User: The target is the ribonuclease P protein component from a Clostridiales bacterium: MQQQYRIRKNGHFRFVYRRGKHASGKLIRLHYVKARRIQVGFSVSRQVGGAVTRNLVKRRLRESFRHLIPDVKGGHYVFTANPASALASYQELSNQMRALLSRVDALKGAP
The starting design is a 73-residue minibinder: SEALRRYLRVLIRAVEKKRAGTFTDDDYDDFYYKYFELRDDILDDEELRPYLRSLERFFDAFSREFTRALRAQ

A model of the two together, with the target as the first chain:
Amino acid sequence: MQQQYRIRKNGHFRFVYRRGKHASGKLIRLHYVKARRIQVGFSVSRQVGGAVTRNLVKRRLRESFRHLIPDVKGGHYVFTANPASALASYQELSNQMRALLSRVDALKGAP
Amino acid sequence: SEALRRYLRVLIRAVEKKRAGTFTDDDYDDFYYKYFELRDDILDDEELRPYLRSLERFFDAFSREFTRALRAQ
């Protein structure tokens, strides 16, 4: 994922957590603040596993969102992985990500 | 620029509230929100692009000061 999109600072994550609309699923949670430019952060719970496992889940979330960028509205997104995400397939993560984006009204309109 | 005025107003108010000991989490969030509005205006305008790094540096410095203020209160 391009570095220009990445949320890195704790204050930025905190801002999105506090001001964002949110939706939760079994695998991941989403907080979203409407804005003109896309910014995205990924947080993986320590309960997901060790460092190697958490990094793999985070990478899969990044890849899933990267493919959805053409379909999403501008805004600041924070995705938080729940423990169940460690055992989920990539397709399951991607499907839930899209569903959560729809629930917070972050998908561009369909024809 | 309207976004610059809004950012500066929120920044000045945040500094005043910090000095008075009345600075809150909501003040911090407003400061972040107005910063992103201004940053987006800068990114959208080629004449303003030279100011981007300065804005980011100022924001980082004030963000650290405001974080310290929240922890001290």
């Amino acid at each position: 994922m391009q570095q220009q999109y990445r949320i890195r600072k704790n204050g930025h994550f905190r801002f999105v957590y506090r001001r964002g609309k949110h939706a939760s699923g079994k695998l991941i949670r989403l907080h979203y603040v409407k804005a003109r430019r896309i910014q995205v952060g990924f947080s993986v719970s320590r309960q997901v596993g060790g460092a190697v496992t958490r990094n793999l889940v985070k990478r899969r979330l990044r890849e899933s969102f990267r493919h959805l960028i053409p379909d999403v509205k501008g805004g600041h997104y924070v995705f938080t992985a729940n423990p169940a995400s460690a055992l989920a397939s990539y397709q399951e993560l991607s499907n839930q990500m899209r569903a959560l984006l729809s629930r917070v009204d972050a998908l561009k309109g369909a024809p | 620029s309207e976004a610059l005025r809004r950012y500066l107003r929120v920044l000045i108010r945040a500094v005043e509230k910090k000095r008075a000991g009345t600075f809150t989490d909501d003040d911090y969030d407003d400061f972040y929100y107005k910063y992103f509005e201004l940053r987006d205006d800068i990114l959208d305008d080629e004449e303003l692009r030279p100011y981007l790094r300065s804005l980011e540096r100022f924001f980082d410095a004030f963000s650290r000061e405001f974080t310290r203020a929240l922890r001290a209160q």
Where do they meet?

Expert: The binder's second helix lies across target Gly11, His12, Phe15 and His76. Target Arg14, Arg18 and Arg19 flank one end of this patch, and Arg36 and Arg37 the other, while the binder's third helix reaches target Lys9. All structures and binding changes here are computed, not measured in a laboratory.

User: Binder Tyr32 rests on target Gly11, His12 and Phe15, while binder Ser63 has no steady partner. In the model, does Tyr32Trp with Ser63Glu tighten or loosen the complex?

Expert: It loosens the modelled complex, so the starting design remains the parent, the best design so far and the base for each candidate. No reliable pose emerges to explain the loss or pin it on either replacement.

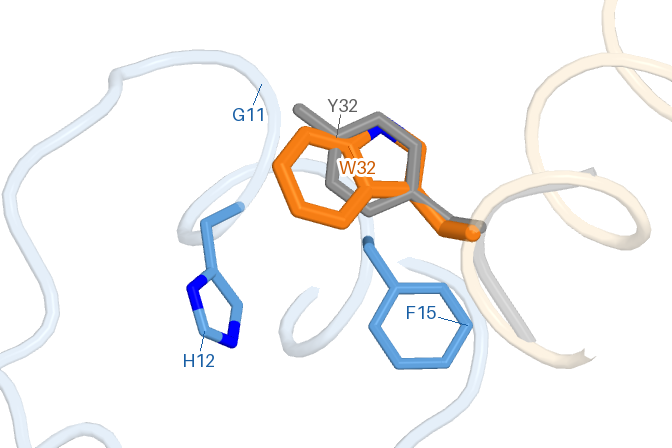
Tyr32Trp, with the old side chain gray, the new one orange, and target Gly11, His12 and Phe15 blue. In every panel, a dashed line is a polar contact in that particular model; the discussion ignores those that don't recur across predictions.

User: Binder Asp29 forms salt bridges with target Arg14, Arg18 and Arg19, and binder Glu37 makes a backbone hydrogen bond to target Arg36. Evaluate Asp29Tyr with Glu37Asp: is the predicted binder better, worse, or equivalent?

Expert: A far worse binder, by prediction. Its placement is uncertain, but removing a negative charge from among three arginines is a plausible cause.

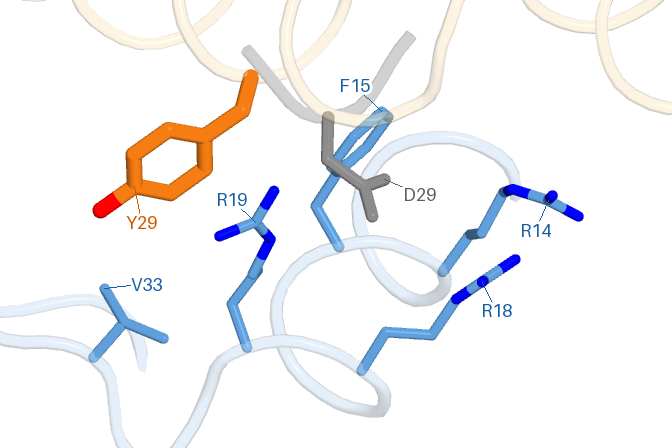
Asp29Tyr beside target Arg14, Phe15, Arg18 and Arg19.

User: Binder Asp25 pairs with target Arg14 and leans on Arg18, while binder Asp41 pairs with target Arg36. What is the expected outcome of Asp25Ala with Asp41Glu?

Expert: Diminished binding is expected. Both new residues only graze those arginines, and binder Glu37 loses its backbone hydrogen bond. Glutamate keeps the charge at position 41 but not the salt bridge, suggesting that length matters there.

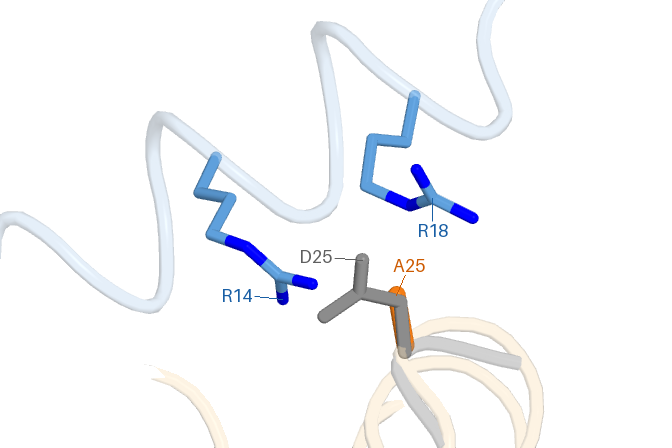
Asp25Ala beside target Arg14 and Arg18.

User: Binder Phe36 sits against target His12, Phe15 and His76, a helical turn from binder Tyr32, while binder Arg6 has no lasting contact. Is weaker binding predicted for Arg6Glu, Asp25Glu, Tyr32Trp and Phe36Ile together?

Expert: Yes, much weaker binding is predicted, with no dependable pose. Branched isoleucine may be a poor substitute for a flat ring among the target's rings, though its effect is not isolated.

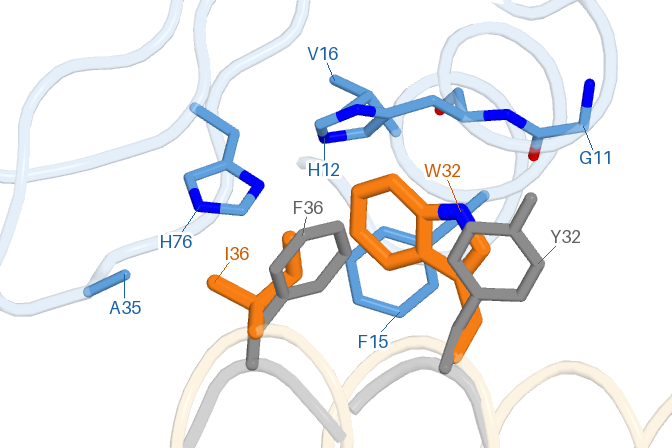
Tyr32Trp and Phe36Ile overlaid on the parent's pose, near target Gly11, His12, Phe15 and His76.

User: Binder Asp44 bridges target Arg36 and Arg37, and binder Tyr32 covers the central patch. Would a candidate with Tyr32His and Asp44Val be expected to lose grip?

Expert: Yes, its predicted grip loosens sharply, and its position is unresolved. Histidine offers less packing surface and valine cannot form salt bridges, so either could contribute.

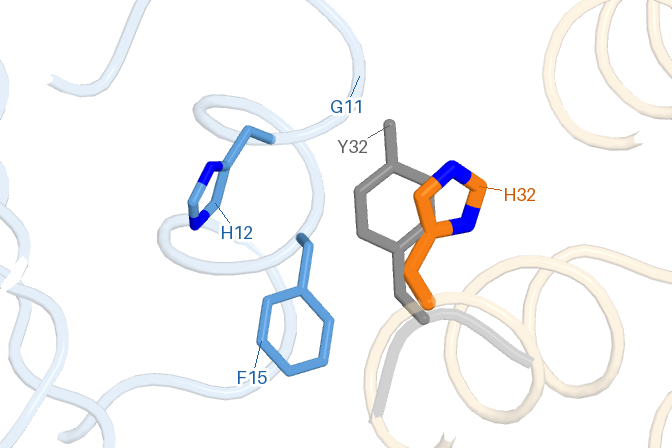
Tyr32His overlaid on the parent's pose, near target Gly11, His12 and Phe15.

User: Like Asp44, binder Asp40 touches target Arg36 and Arg37, forming a salt bridge with the latter. How does Asp40Glu with Asp44Gly compare with the parent?

Expert: It is predicted to underperform by a wide margin, without a settled pose. Glycine removes a charge and may weaken the helix, while the longer glutamate may misplace the neighboring charge.

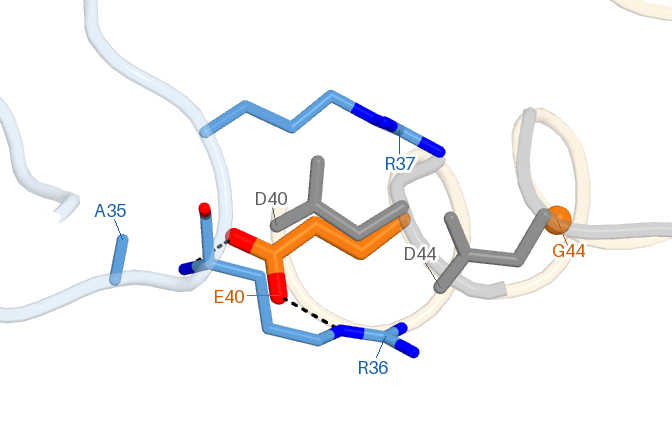
Asp40Glu and Asp44Gly beside target Ala35, Arg36 and Arg37.

User: Binder Tyr33 lies on target Phe15, binder Asp25 engages target Arg14 and Arg18, and binder Glu2 and Ser63 lack steady partners. Do Glu2Arg, Asp25Tyr, Tyr33Ala and Ser63Glu tighten or loosen the modelled complex?

Expert: They tighten it greatly in the model, and this candidate becomes the parent. Tyr25 gives up the salt bridge but lies against target Arg18, Ala33 still touches target Phe15, Glu63 brushes target Gly11, and Arg2 stays unengaged. An aromatic ring suits arginine's flat charged group, and alanine may let the helix settle more comfortably, but no single replacement can take the credit.

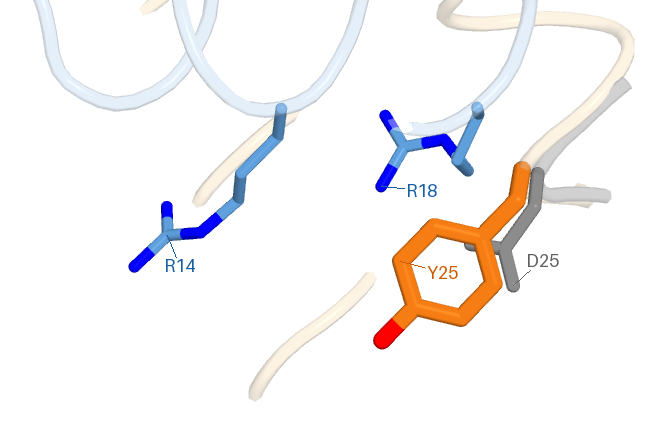
Asp25Tyr beside target Arg14 and Arg18.

User: In this parent, binder Tyr28 contacts target Gly11, and binder Asp41 still pairs with target Arg36. Is Tyr28Phe with Asp41Asn better, worse, or equivalent?

Expert: Far worse in predicted binding, with no trustworthy placement. Asparagine has aspartate's shape without its charge, so losing the salt bridge is a reasonable suspect.

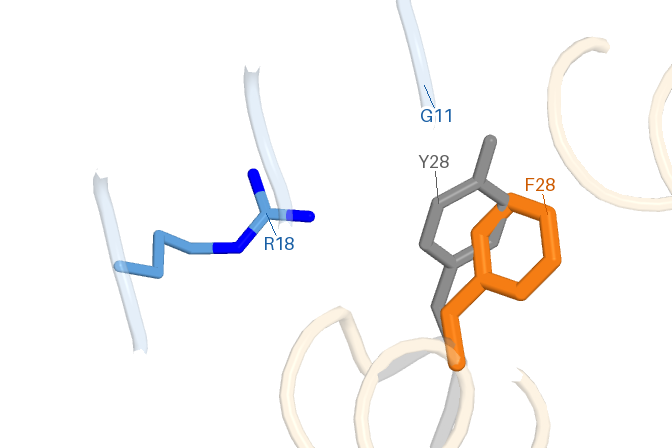
Tyr28Phe overlaid on the parent's pose, near target Gly11 and Arg18.

User: Binder Leu43 nestles against target Arg37 and makes a backbone hydrogen bond to it, while binder Lys34 has no regular contact. What is expected of Lys34Glu with Leu43Glu?

Expert: Greatly diminished binding is expected. Glu43 gains a salt bridge to target Arg37, but the backbone bond disappears, the pose shifts, and binder Tyr28 leaves target Gly11. An extra charge pair apparently cannot make up for a disturbed fit.

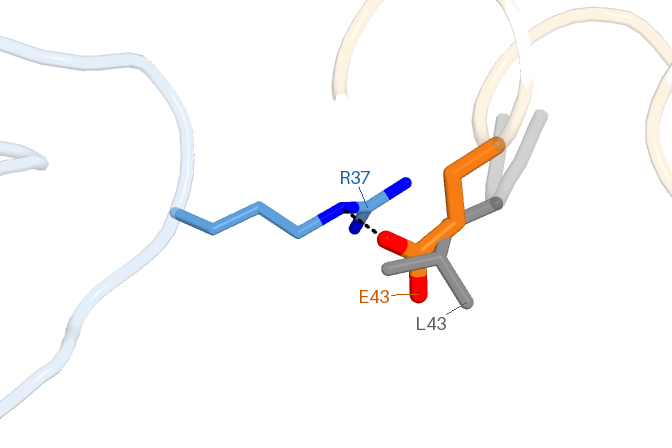
Leu43Glu beside target Arg37.

User: Binder Asp29, Tyr32 and Ala33 all touch target Phe15, and the tyrosine also hydrogen-bonds to the backbone of target His12. Binder Asp29 and Asp40 hold arginines at opposite ends. Would Asp29Ser, Tyr32Phe, Ala33Tyr and Asp40Gln be expected to cost grip?

Expert: Yes, a much looser grip is predicted, and no clear pose forms. The candidate drops two acids and a hydrogen-bonding hydroxyl while restoring bulk at position 33, any of which might hurt.

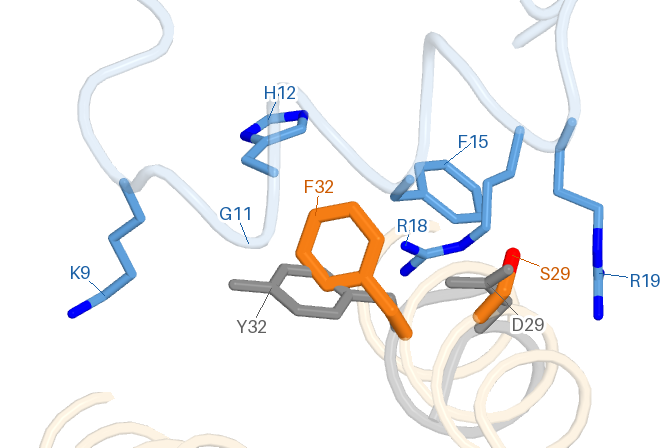
Tyr32Phe and Asp29Ser overlaid on the parent's pose, near target His12, Phe15, Arg18 and Arg19.

User: Binder Tyr32 and Phe36 share target His12 and Phe15, while binder Asp40 and Asp44 share target Arg36 and Arg37. Evaluate Tyr32Met, Phe36Trp, Asp40Leu and Asp44Asn against the parent.

Expert: This candidate probably falls far short, and the model cannot place it reliably. Reshaping the central packing while neutralizing two acids likely disturbs both regions at once.

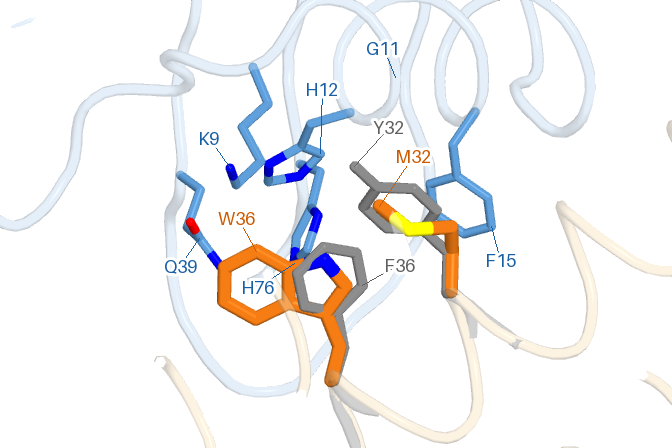
Phe36Trp and Tyr32Met overlaid on the parent's pose, near target Gly11, His12, Phe15 and His76.

User: Binder Asp29 bridges target Arg18 and Arg19, and binder Tyr32 spans target Gly11, His12 and Phe15. Does Asp29Trp with Tyr32Gln tighten or loosen the predicted complex?

Expert: It loosens the modelled complex severely, leaving the contacts uncertain. A bulky neutral ring replaces an acid and a flexible polar chain replaces a ring, so both probably match their surroundings less well.

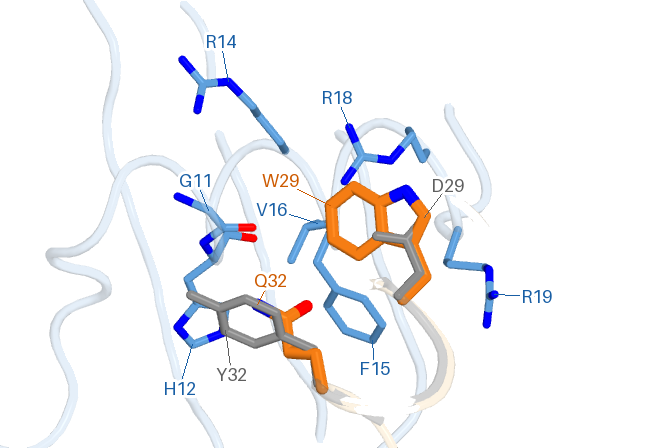
Asp29Trp and Tyr32Gln overlaid on the parent's pose, near target His12, Phe15, Arg18 and Arg19.

User: Binder Tyr25 rests on target Arg18, and binder Tyr32 has its hydrogen bond to target His12. Evaluate Tyr25Trp with Tyr32Trp: better, worse, or equivalent?

Expert: A better binder, by prediction, and the new parent. Trp25 reaches both target Arg14 and Arg18, while Trp32 covers the central patch without the hydrogen bond. Binder Tyr28 loses target Gly11, and binder Asp29 loses target Phe15, but the broader rings may outweigh these losses. Tyr32Trp also appears in two losing candidates, so the accompanying residues seem to matter.

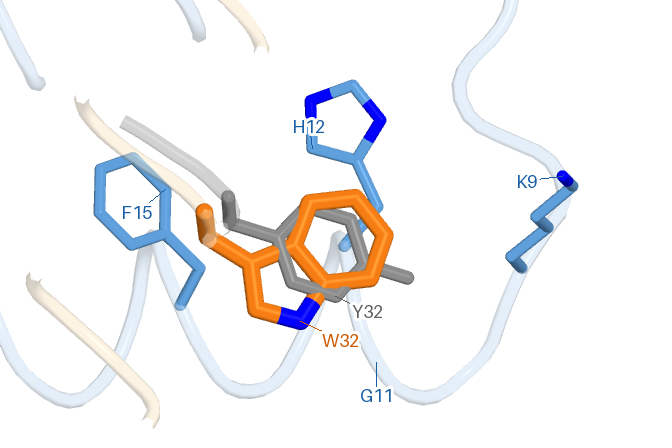
Tyr32Trp beside target Lys9, Gly11, His12 and Phe15.

User: Binder Asp29 now pairs with target Arg18, binder Glu37 and Leu43 make backbone bonds to target Arg36 and Arg37, and binder Glu63 skims target Gly11 and Arg14. What is expected of Asp29Ser, Glu37Gln, Leu43Lys and Glu63Arg?

Expert: Much weaker binding is predicted, with no convincing pose. Removing three acids and adding two positive charges likely works against such an arginine-rich surface.

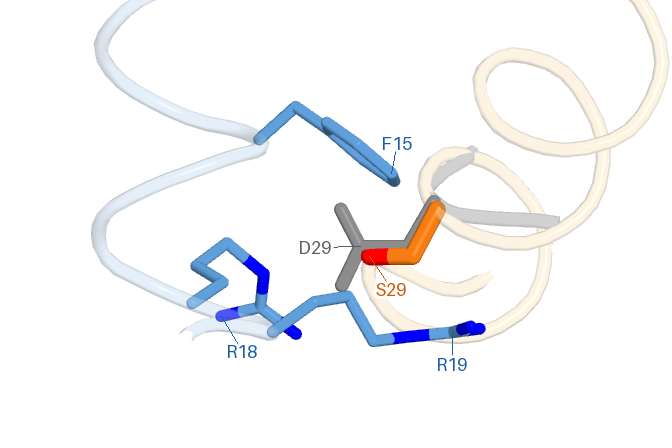
Asp29Ser overlaid on the parent's pose, near target Phe15, Arg18 and Arg19.

User: Binder Phe36 meets target His12, Phe15 and His76, binder Glu37 and Asp41 hold target Arg36, and binder Glu63 makes only glancing contact. Is weaker binding expected from Phe36Tyr, Glu37Asp, Asp41Glu and Glu63Asp?

Expert: Yes, far weaker binding is expected, and the placement is unreliable. Every charge is preserved, which points to the reach of the acids or the added hydroxyl at position 36.

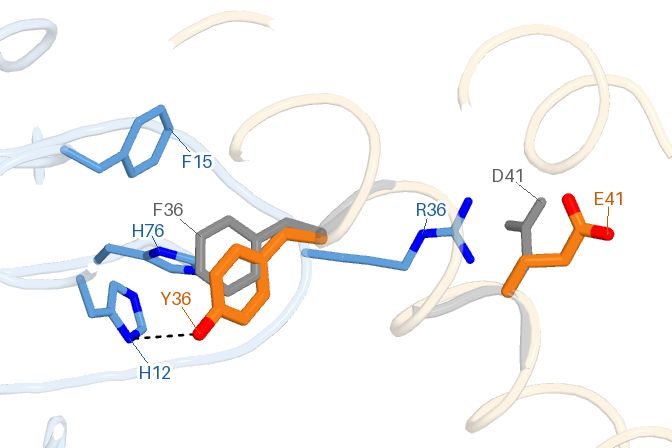
Phe36Tyr and Asp41Glu beside target His12, Phe15, Arg36 and His76.

User: Binder Asp29, Ala33 and Leu43 touch target Arg18, Phe15 and Arg37 respectively, and binder Arg71 sits near the like-charged target Arg14. Would a candidate with Asp29Phe, Ala33Gly, Leu43Ala and Arg71Thr be expected to lose grip?

Expert: Yes, the computed grip loosens greatly, with no well-defined pose. Any relief from repulsion is probably outweighed by the lost acid, reduced packing or a flexible glycine within the helix.

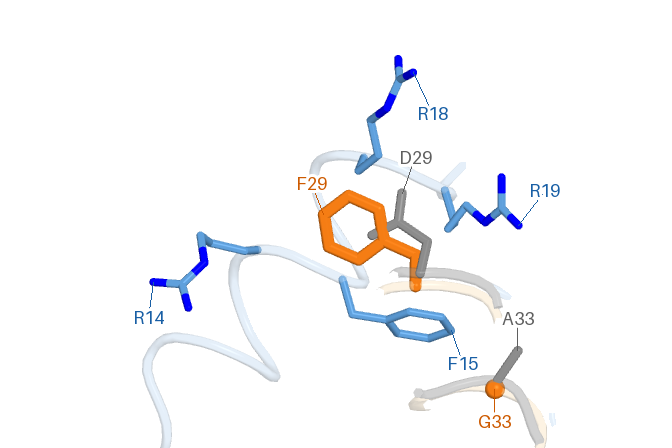
Asp29Phe and Ala33Gly beside target Arg14, Phe15, Arg18 and Arg19.

User: Binder Tyr28 hydrogen-bonds to target Arg14, which Thr67 on the binder's third helix only just reaches. How does Tyr28Phe with Thr67Asp compare with the parent?

Expert: It is predicted to outperform the parent and takes its place. Phe28 lies against target Arg14, and Asp67 forms a salt bridge to it, as does binder Glu63. Offering that arginine both a ring and acids plausibly explains the gain. This also casts more suspicion on Asp41Asn in the earlier Tyr28Phe candidate, although the parents differ.

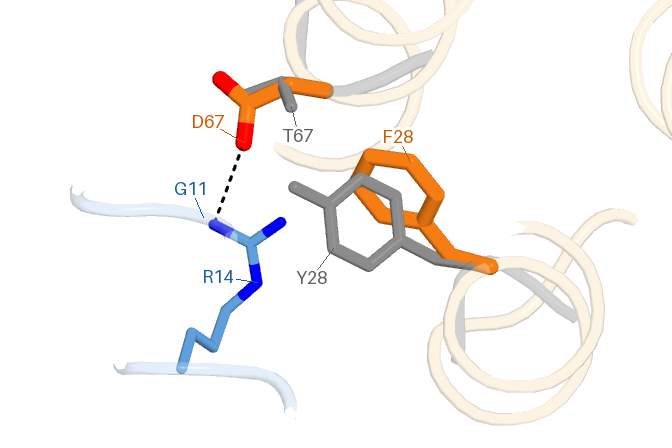
Tyr28Phe and Thr67Asp beside target Gly11 and Arg14.

User: Binder Arg39 lightly touches target Gln39, and binder Arg71 remains close to target Arg14. Does Arg39Lys with Arg71Gly tighten or loosen the predicted complex?

Expert: It loosens the modelled complex. Neither new residue keeps a target contact, and binder Asp40 and Leu43 lose their backbone bonds to target Arg36 and Arg37, although binder Glu37 regains one. Glycine may destabilize the third helix even as it removes a repulsion, but the contacts do not establish the cause.

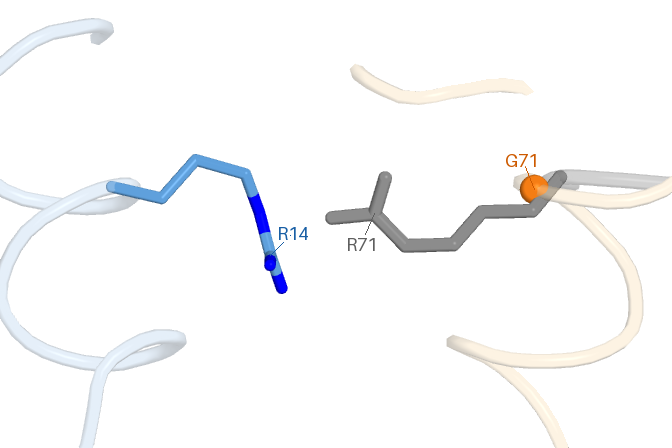
Arg71Gly beside target Arg14.

User: Which design is best overall?

Expert: The best carries Glu2Arg, Asp25Trp, Tyr28Phe, Tyr32Trp, Tyr33Ala, Ser63Glu and Thr67Asp. Its interface is confidently modelled, and its predicted binding is far better than the starting design's. Its sequence is: SRALRRYLRVLIRAVEKKRAGTFTWDDFDDFWAKYFELRDDILDDEELRPYLRSLERFFDAFEREFDRALRAQ

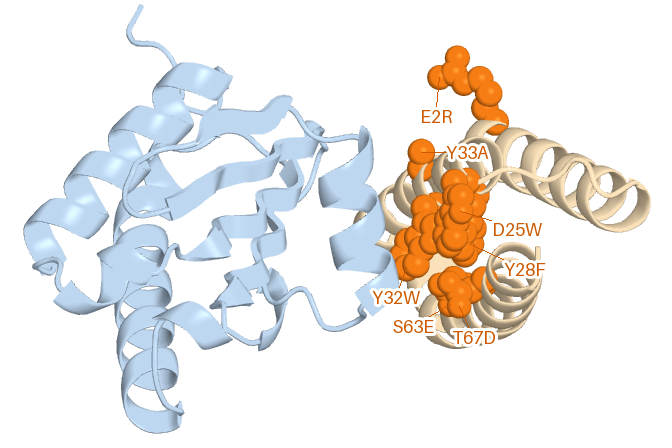
The whole final complex, target pale blue and binder pale orange, with side chains that differ from the start as orange spheres.

User: What does this target want from a binder?

Expert: The predictions favor a helix with an aromatic center and acidic flanks. Binder Trp32 and Phe36, with a small Ala33 alongside, cover the patch around target His12 and Phe15.

At one end, binder aspartates 26, 29 and 30 pair with target Arg18 and Arg19, while binder rings at 25 and 28 and acids at 63 and 67 surround target Arg14. At the other, binder aspartates 40, 41 and 44 and Leu43 hold target Arg36 and Arg37. Binder Asp60 pairs with target Lys9, though, like Asp26 and Asp30, it is never varied.

Because replacements always come in groups, individual preferences are inferences. The predictions disfavor candidates that remove the acid at 29, neutralize or lengthen the aspartates from 40 to 44, replace Phe36 or Leu43, or put glycine into the helices.